Researcher: The target is ribosomal protein S18 acetylase RimI, from Actinomycetota.

Target sequence: MVDGGFRIEEAKTLSSSDVADIGRLVGQLSSSPREITAEVLSPILTDDRSHLLVARKAPGAEILGMLTLVIFNIPTGVRAWIEDVVVDESTRGVGLGKALTLHAIEVAKSKGAVSVDLTSRPSRVSANAMYQRLGFKLRETNVYRYG

Starting minibinder: QLELSESKREELSSIIQYRRNFPPGDPIAMRTFKLLVEDFKQQLAEIEANGGTAADADLAALEAAAQQ

Modeller: All structures and binding effects here are predicted, not measured, and could be mistaken.

Researcher: Is the binder variant Leu35→Phe + Leu36→Phe + Glu46→Asp worth pursuing?

Modeller: No, it is predicted to bind far worse. Originally, Leu35 rests against target Leu102 and Glu106, Leu36 meets target Lys98, Ala99 and Leu102, and Glu46 pairs with target Arg133. The variant has no reliable placement; the rings may crowd the target helix.

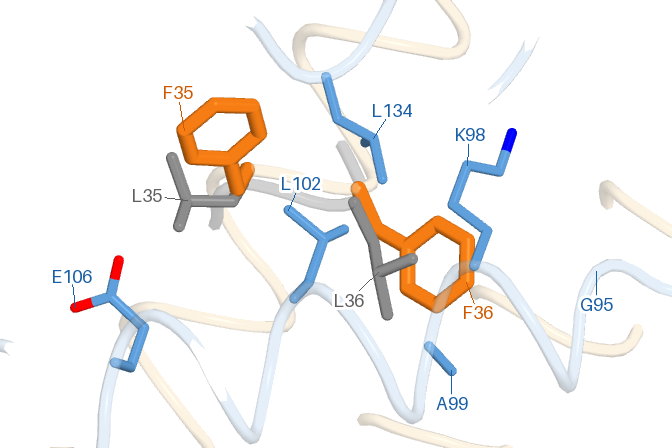
Leu35→Phe and Leu36→Phe near target Lys98, Ala99 and Leu102, with old side chains gray, new ones orange and target residues blue. The close-ups each come from a single predicted structure, whose polar contacts are dashed; the description keeps to bonds found in a majority of the models.

Researcher: Is binding enhanced by Glu11→Asp + Asn21→Tyr + Leu36→Phe + Gln43→Met?

Modeller: No, predicted binding is greatly diminished. Glu11 normally forms a salt bridge with target Lys98, and Asn21 hydrogen-bonds to the target's Phe6 backbone. A shorter acid and bulky rings could disturb the fit, but no dependable complex emerges to show how.

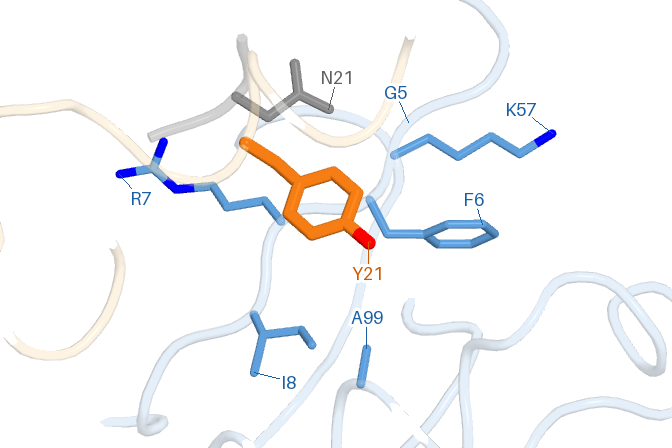
Asn21→Tyr beside target Gly5, Phe6 and Arg7.

Researcher: Leu2→Pro + Ser14→Asn: good idea or bad idea?

Modeller: Good idea: predicted affinity rises, and this becomes the working design. Ser14 hydrogen-bonds to the target backbone at Gly4, whereas Asn14 does so at Gly5 and Val94. Its longer amide may help by bridging target loops, although binder Ser7 loses its bond to target Gly93. Pro2 makes no lasting contact but could contribute indirectly.

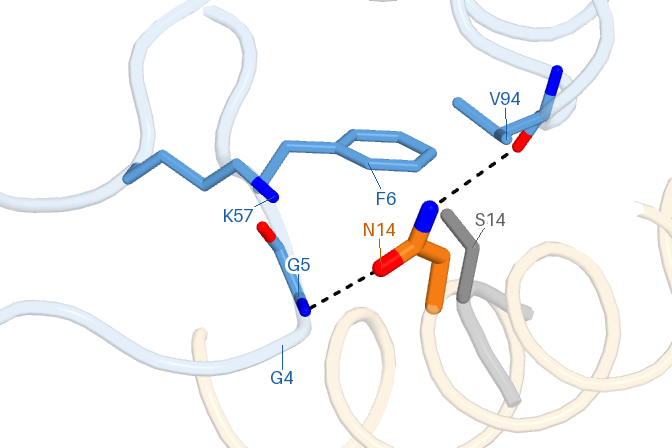
Ser14→Asn among target Gly4, Gly5, Phe6 and Val94.

Researcher: Does Glu10→Gln + Ile28→Met + Thr32→Trp outperform the working design?

Modeller: No, it is predicted to underperform badly. Ile28 and Thr32 sit against the target helix around His103, and Glu10 touches target Val94. Tryptophan may be too large for threonine's space, though the variant's position is too uncertain to tell.

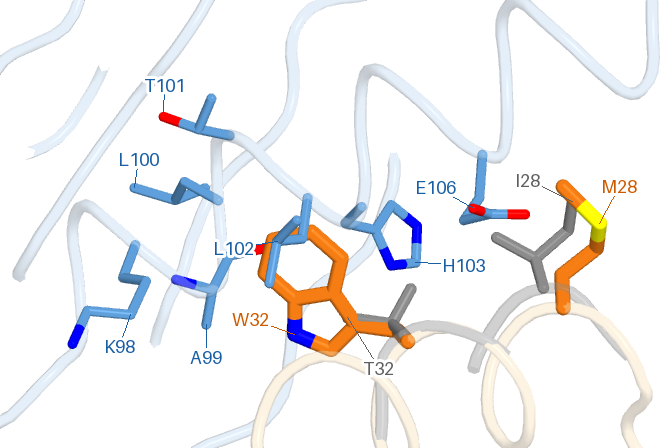
Thr32→Trp and Ile28→Met overlaid on the earlier design's pose, near target Leu102, His103 and Glu106.

Researcher: Is Glu10→Ile + Gln43→Ile + Asp58→Pro worth pursuing?

Modeller: Yes, it is predicted to bind better, and all three changes carry forward. Ile10 keeps the contact with target Val94, plausibly suiting that hydrophobic side chain better than an acid does. Position 43 still only grazes target Lys98 and Arg133, and 58 stays off the interface. No change can take sole credit.

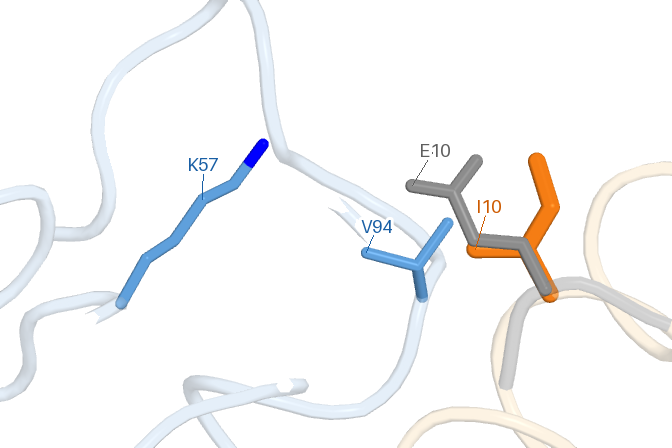
Glu10→Ile near target Val94 and Lys57.

Researcher: Does Asn14→Ser + Tyr18→Phe + Leu35→Ala enhance binding?

Modeller: No, modelled binding is essentially unaltered, so the working design stays. Ser14 bonds to the target backbone at Gly4 instead of Val94. Phe18 keeps target Ile8 but loses Phe6, while Ala35 keeps target Leu102 but loses Glu106. A hydrogen bond gained between binder Thr32 and target His103 may partly compensate.

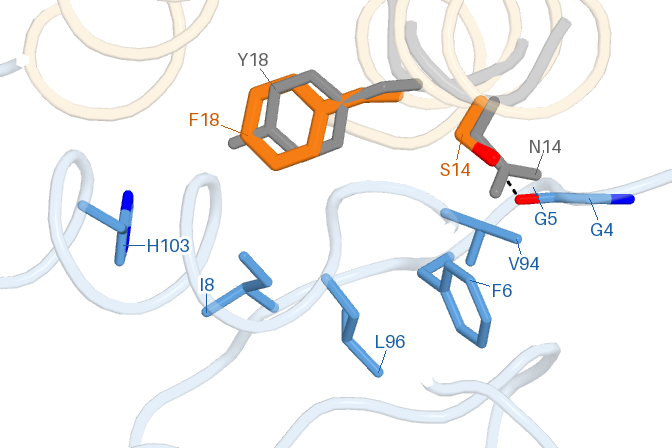
Asn14→Ser and Tyr18→Phe near target Gly4, Phe6, Ile8 and Val94.

Researcher: Tyr18→Ala + Leu35→Arg + Asp39→Leu: good or bad for binding?

Modeller: Bad; predicted binding drops sharply, leaving no credible arrangement. Alanine removes the ring lying against target Phe6 and Ile8, and leucine cannot reproduce Asp39's salt bridges to target Lys98 and Arg133. Either loss could matter, as could the new charge near target Leu102.

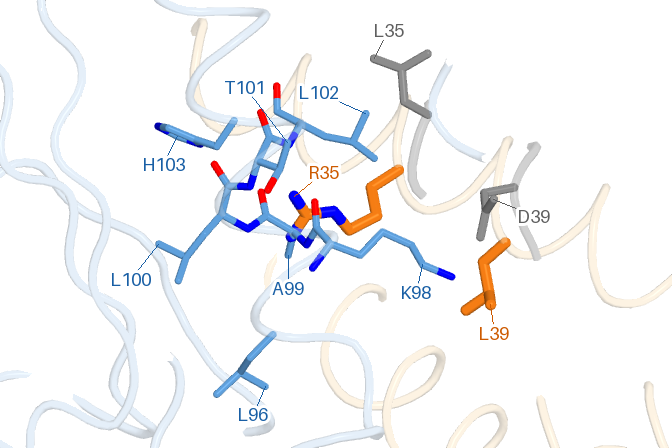
Leu35→Arg and Asp39→Leu overlaid on the earlier design's pose, near target Lys98 and Leu102.

Researcher: Is it correct that Asn21→Phe + Ile43→Leu outperforms the working design?

Modeller: No, it underperforms in the prediction. Phe21 touches target Gly5 and Arg7 but gives up Asn21's hydrogen bonds to the target's Gly4 and Phe6 backbone, which probably prefers a polar partner. Leu43 remains peripheral.

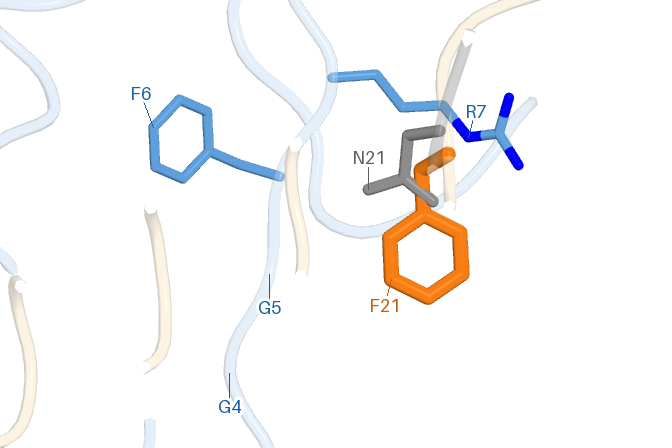
Asn21→Phe beside target Gly4 through Arg7.

Researcher: Is Gln17→Tyr + Pro27→Glu + Glu46→Asp + Ala66→Glu worth pursuing?

Modeller: Yes, computed binding is better, making this the working design. Position 17 shifts from target Gly5 to Gly4, and binder Asn21 gains packing against target Phe6 and Arg7. A snugger fit there may outweigh position 46's lost salt bridge to target Arg133. Positions 27 and 66 make no persistent contact, though indirect effects are possible.

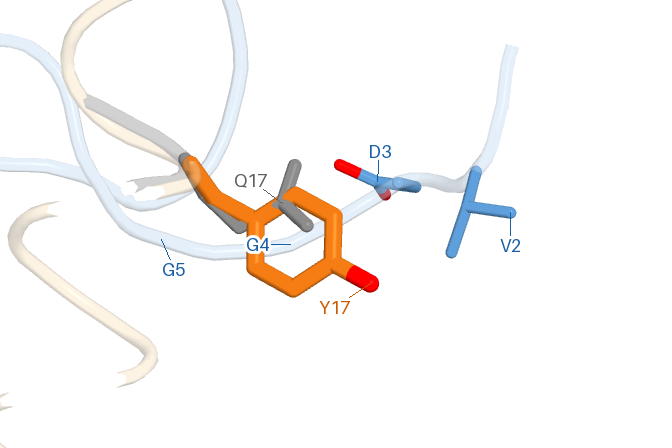
Gln17→Tyr near target Gly4 and Gly5.

Researcher: Is binding enhanced by Glu11→Met + Leu36→Val + Asp39→Arg?

Modeller: No, it is predicted to be much diminished, with no trustworthy bound structure. Glu11 and Asp39 both pair with target Lys98. Removing those acids and adding arginine could turn attraction into repulsion, while valine shortens a side chain lying against the target helix.

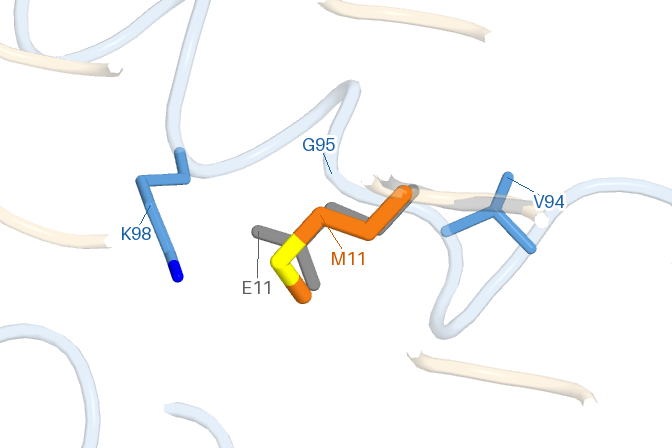
Glu11→Met overlaid on the earlier design's pose, near target Val94, Gly95 and Lys98.

Researcher: Ser7→Met + Tyr17→His + Ile28→Gln: good idea or bad?

Modeller: Bad idea; expected binding drops. Met7 adds packing around target Val94, and His17 retains target Gly4. Gln28 keeps target Val107 and hydrogen-bonds to target Ser110, but loses isoleucine's contacts with target His103 and Glu106. That lost packing may outweigh the gains.

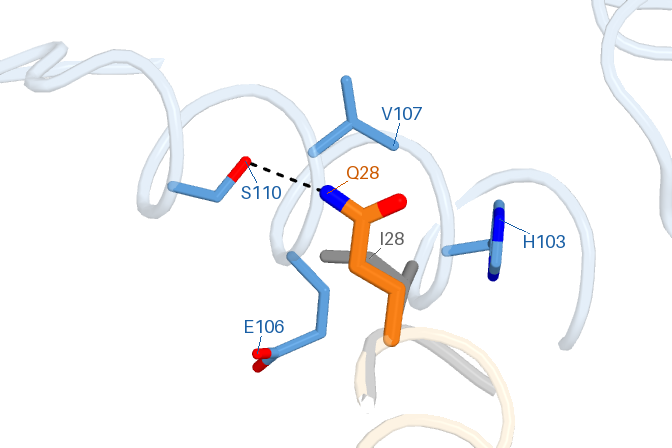
Ile28→Gln near target His103, Glu106, Val107 and Ser110.

Researcher: Does Ile10→Met + Leu36→Val + Ile43→Glu outperform the working design?

Modeller: No, its predicted binding is weaker. Met10 still meets target Val94, and Glu43 gains salt bridges to target Lys98 and Arg133. However, Val36 reaches only target Ala99, losing Lys98 and Leu102, which suggests that leucine's length matters.

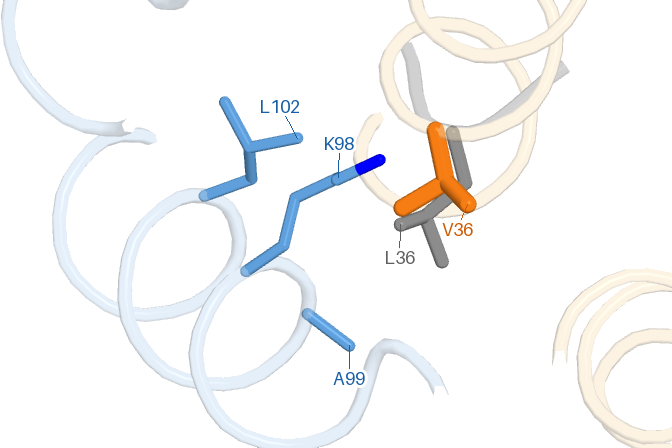
Leu36→Val facing target Lys98, Ala99 and Leu102.

Researcher: Is Tyr17→Gln + Pro23→Glu + Lys34→Glu worth pursuing?

Modeller: Not for binding, which is predicted to stay about level, so these changes are left behind. Gln17 touches target Gly4 and Gly5, and neither new glutamate engages the target. Binder Asn21 gains a backbone hydrogen bond to target Arg7, perhaps offsetting packing lost at target Phe6 and Ile8. Tyr17 thus seems dispensable.

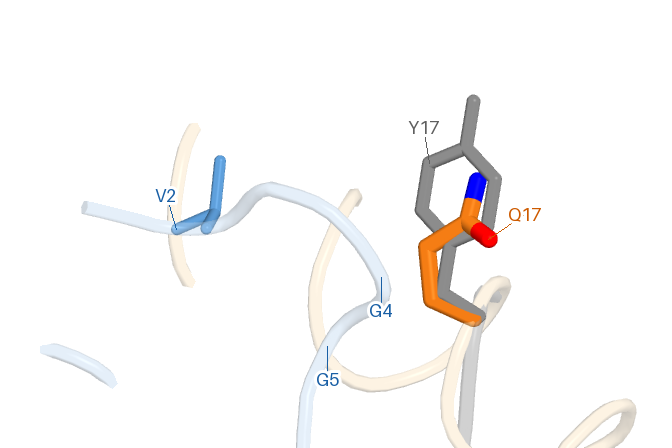
Tyr17→Gln near target Val2, Gly4 and Gly5.

Researcher: Does Tyr17→Pro + Phe22→Met + Ile43→Gln enhance binding?

Modeller: No, computed binding is greatly diminished. Pro17 still touches target Gly4, and positions 22 and 43 make little or no contact. Binder Arg20 gains a salt bridge to target Asp3, but binder Asn21 loses its hold on target Phe6 and Arg7. Proline, lacking a backbone amide hydrogen, may distort the binder's first helix.

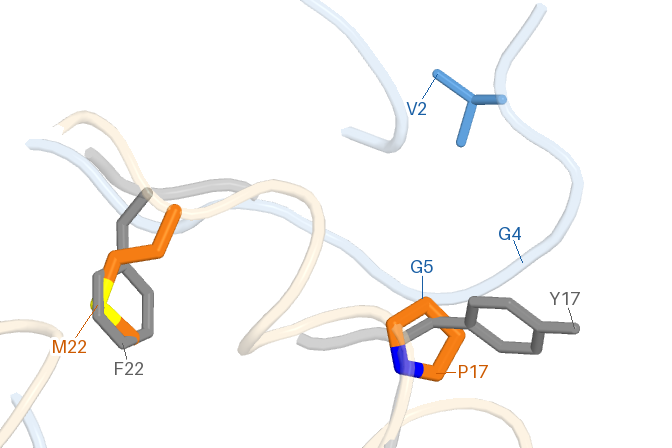
Tyr17→Pro and Phe22→Met with target Val2, Gly4 and Gly5.

Researcher: Tyr17→Val + Asn21→Phe: good or bad for binding?

Modeller: Bad; predicted affinity falls. Val17 meets target Gly5 instead of Gly4. Phe21 preserves packing against target Phe6 and Arg7 but again forfeits the bonds to the target backbone, supporting the inference that asparagine's amide matters.

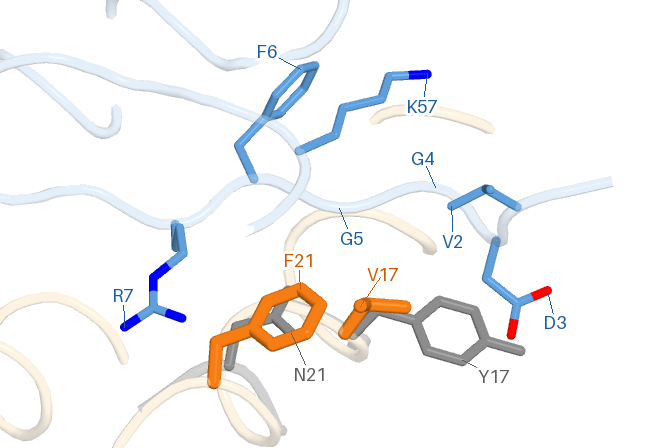
Asn21→Phe and Tyr17→Val along target Gly4 through Arg7.

Researcher: Is it correct that Tyr18→Arg + Ile28→Val + Leu36→Ile outperforms the working design?

Modeller: No, it is predicted to fall far short, and cannot be placed with confidence. Arginine replaces the ring against target Phe6 and Ile8, valine offers less surface to target Val107, and isoleucine branches differently beside target Ala99. Packing may suffer on both binding helices.

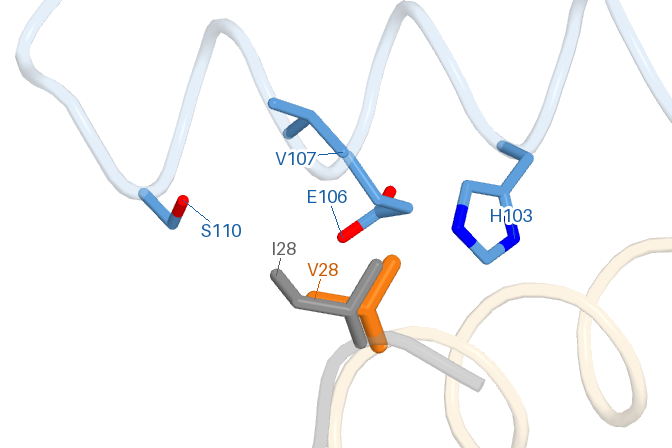
Ile28→Val near target His103, Glu106 and Val107.

Researcher: Is Glu11→Phe + Tyr17→Val + Leu35→Lys worth pursuing?

Modeller: No, it is expected to bind worse. Phe11 touches target Val94, Gly95 and Lys98 but cannot form the salt bridge, a plausible cost. Lys35 loses contact with target Glu106 despite their opposite charges, while Val17 lies against target Gly4 and Gly5.

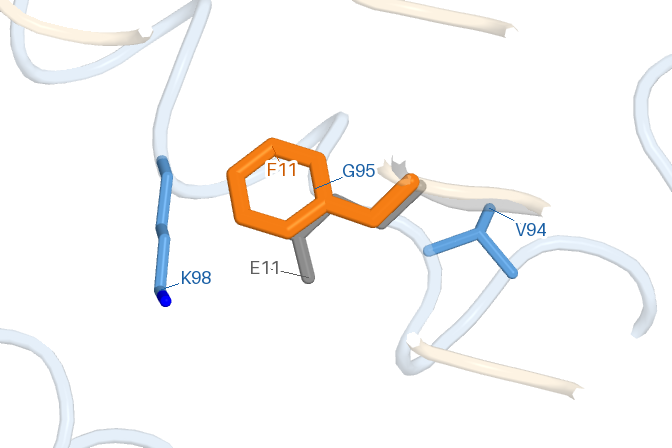
Glu11→Phe beside target Val94, Gly95 and Lys98.

Researcher: Which design comes out best overall?

Modeller: The one carrying Leu2→Pro + Glu10→Ile + Ser14→Asn + Gln17→Tyr + Pro27→Glu + Gln43→Ile + Glu46→Asp + Asp58→Pro + Ala66→Glu. It is predicted to bind far better than the starting design, with a confidently modelled interface.

Final sequence: QPELSESKRIELSNIIYYRRNFPPGDEIAMRTFKLLVEDFKQILADIEANGGTAADAPLAALEAAEQQ

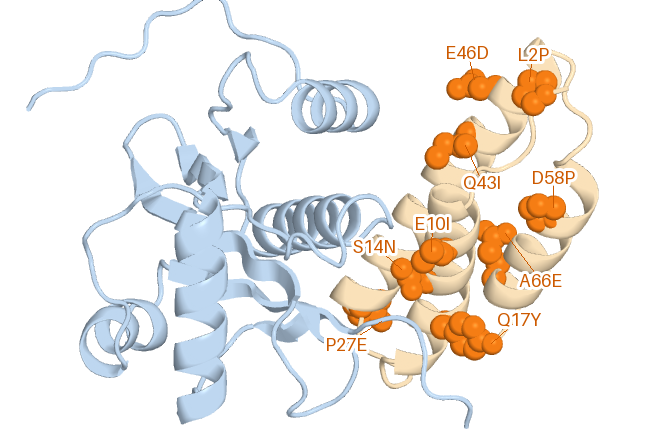
The final complex, with the target pale blue, the binder pale orange and side chains that differ from the start as orange spheres.

Researcher: What does this target want from a binder?

Modeller: On the binder's first helix, the predictions favor hydrophobic Ile10 against target Val94, hydrogen-bonding side chains such as asparagine at 14 and 21 for the target backbone, and an aromatic ring at 18 near target Phe6 and Ile8. Acids at binder positions 11 and 39 complement target Lys98, with Asp39 also reaching target Arg133.

On the second helix, they favor moderately sized Ile28, Thr32, Leu35 and Leu36 against the target helix from Lys98 to Val107, with binder Arg31 pairing with target Glu106. Position 35 appears to tolerate alanine.

They discourage removing those acids, replacing Leu36, or introducing proline at 17, a polar residue at 28 or large rings at 21 and 32. Because every trial combines changes, these individual preferences remain inferences.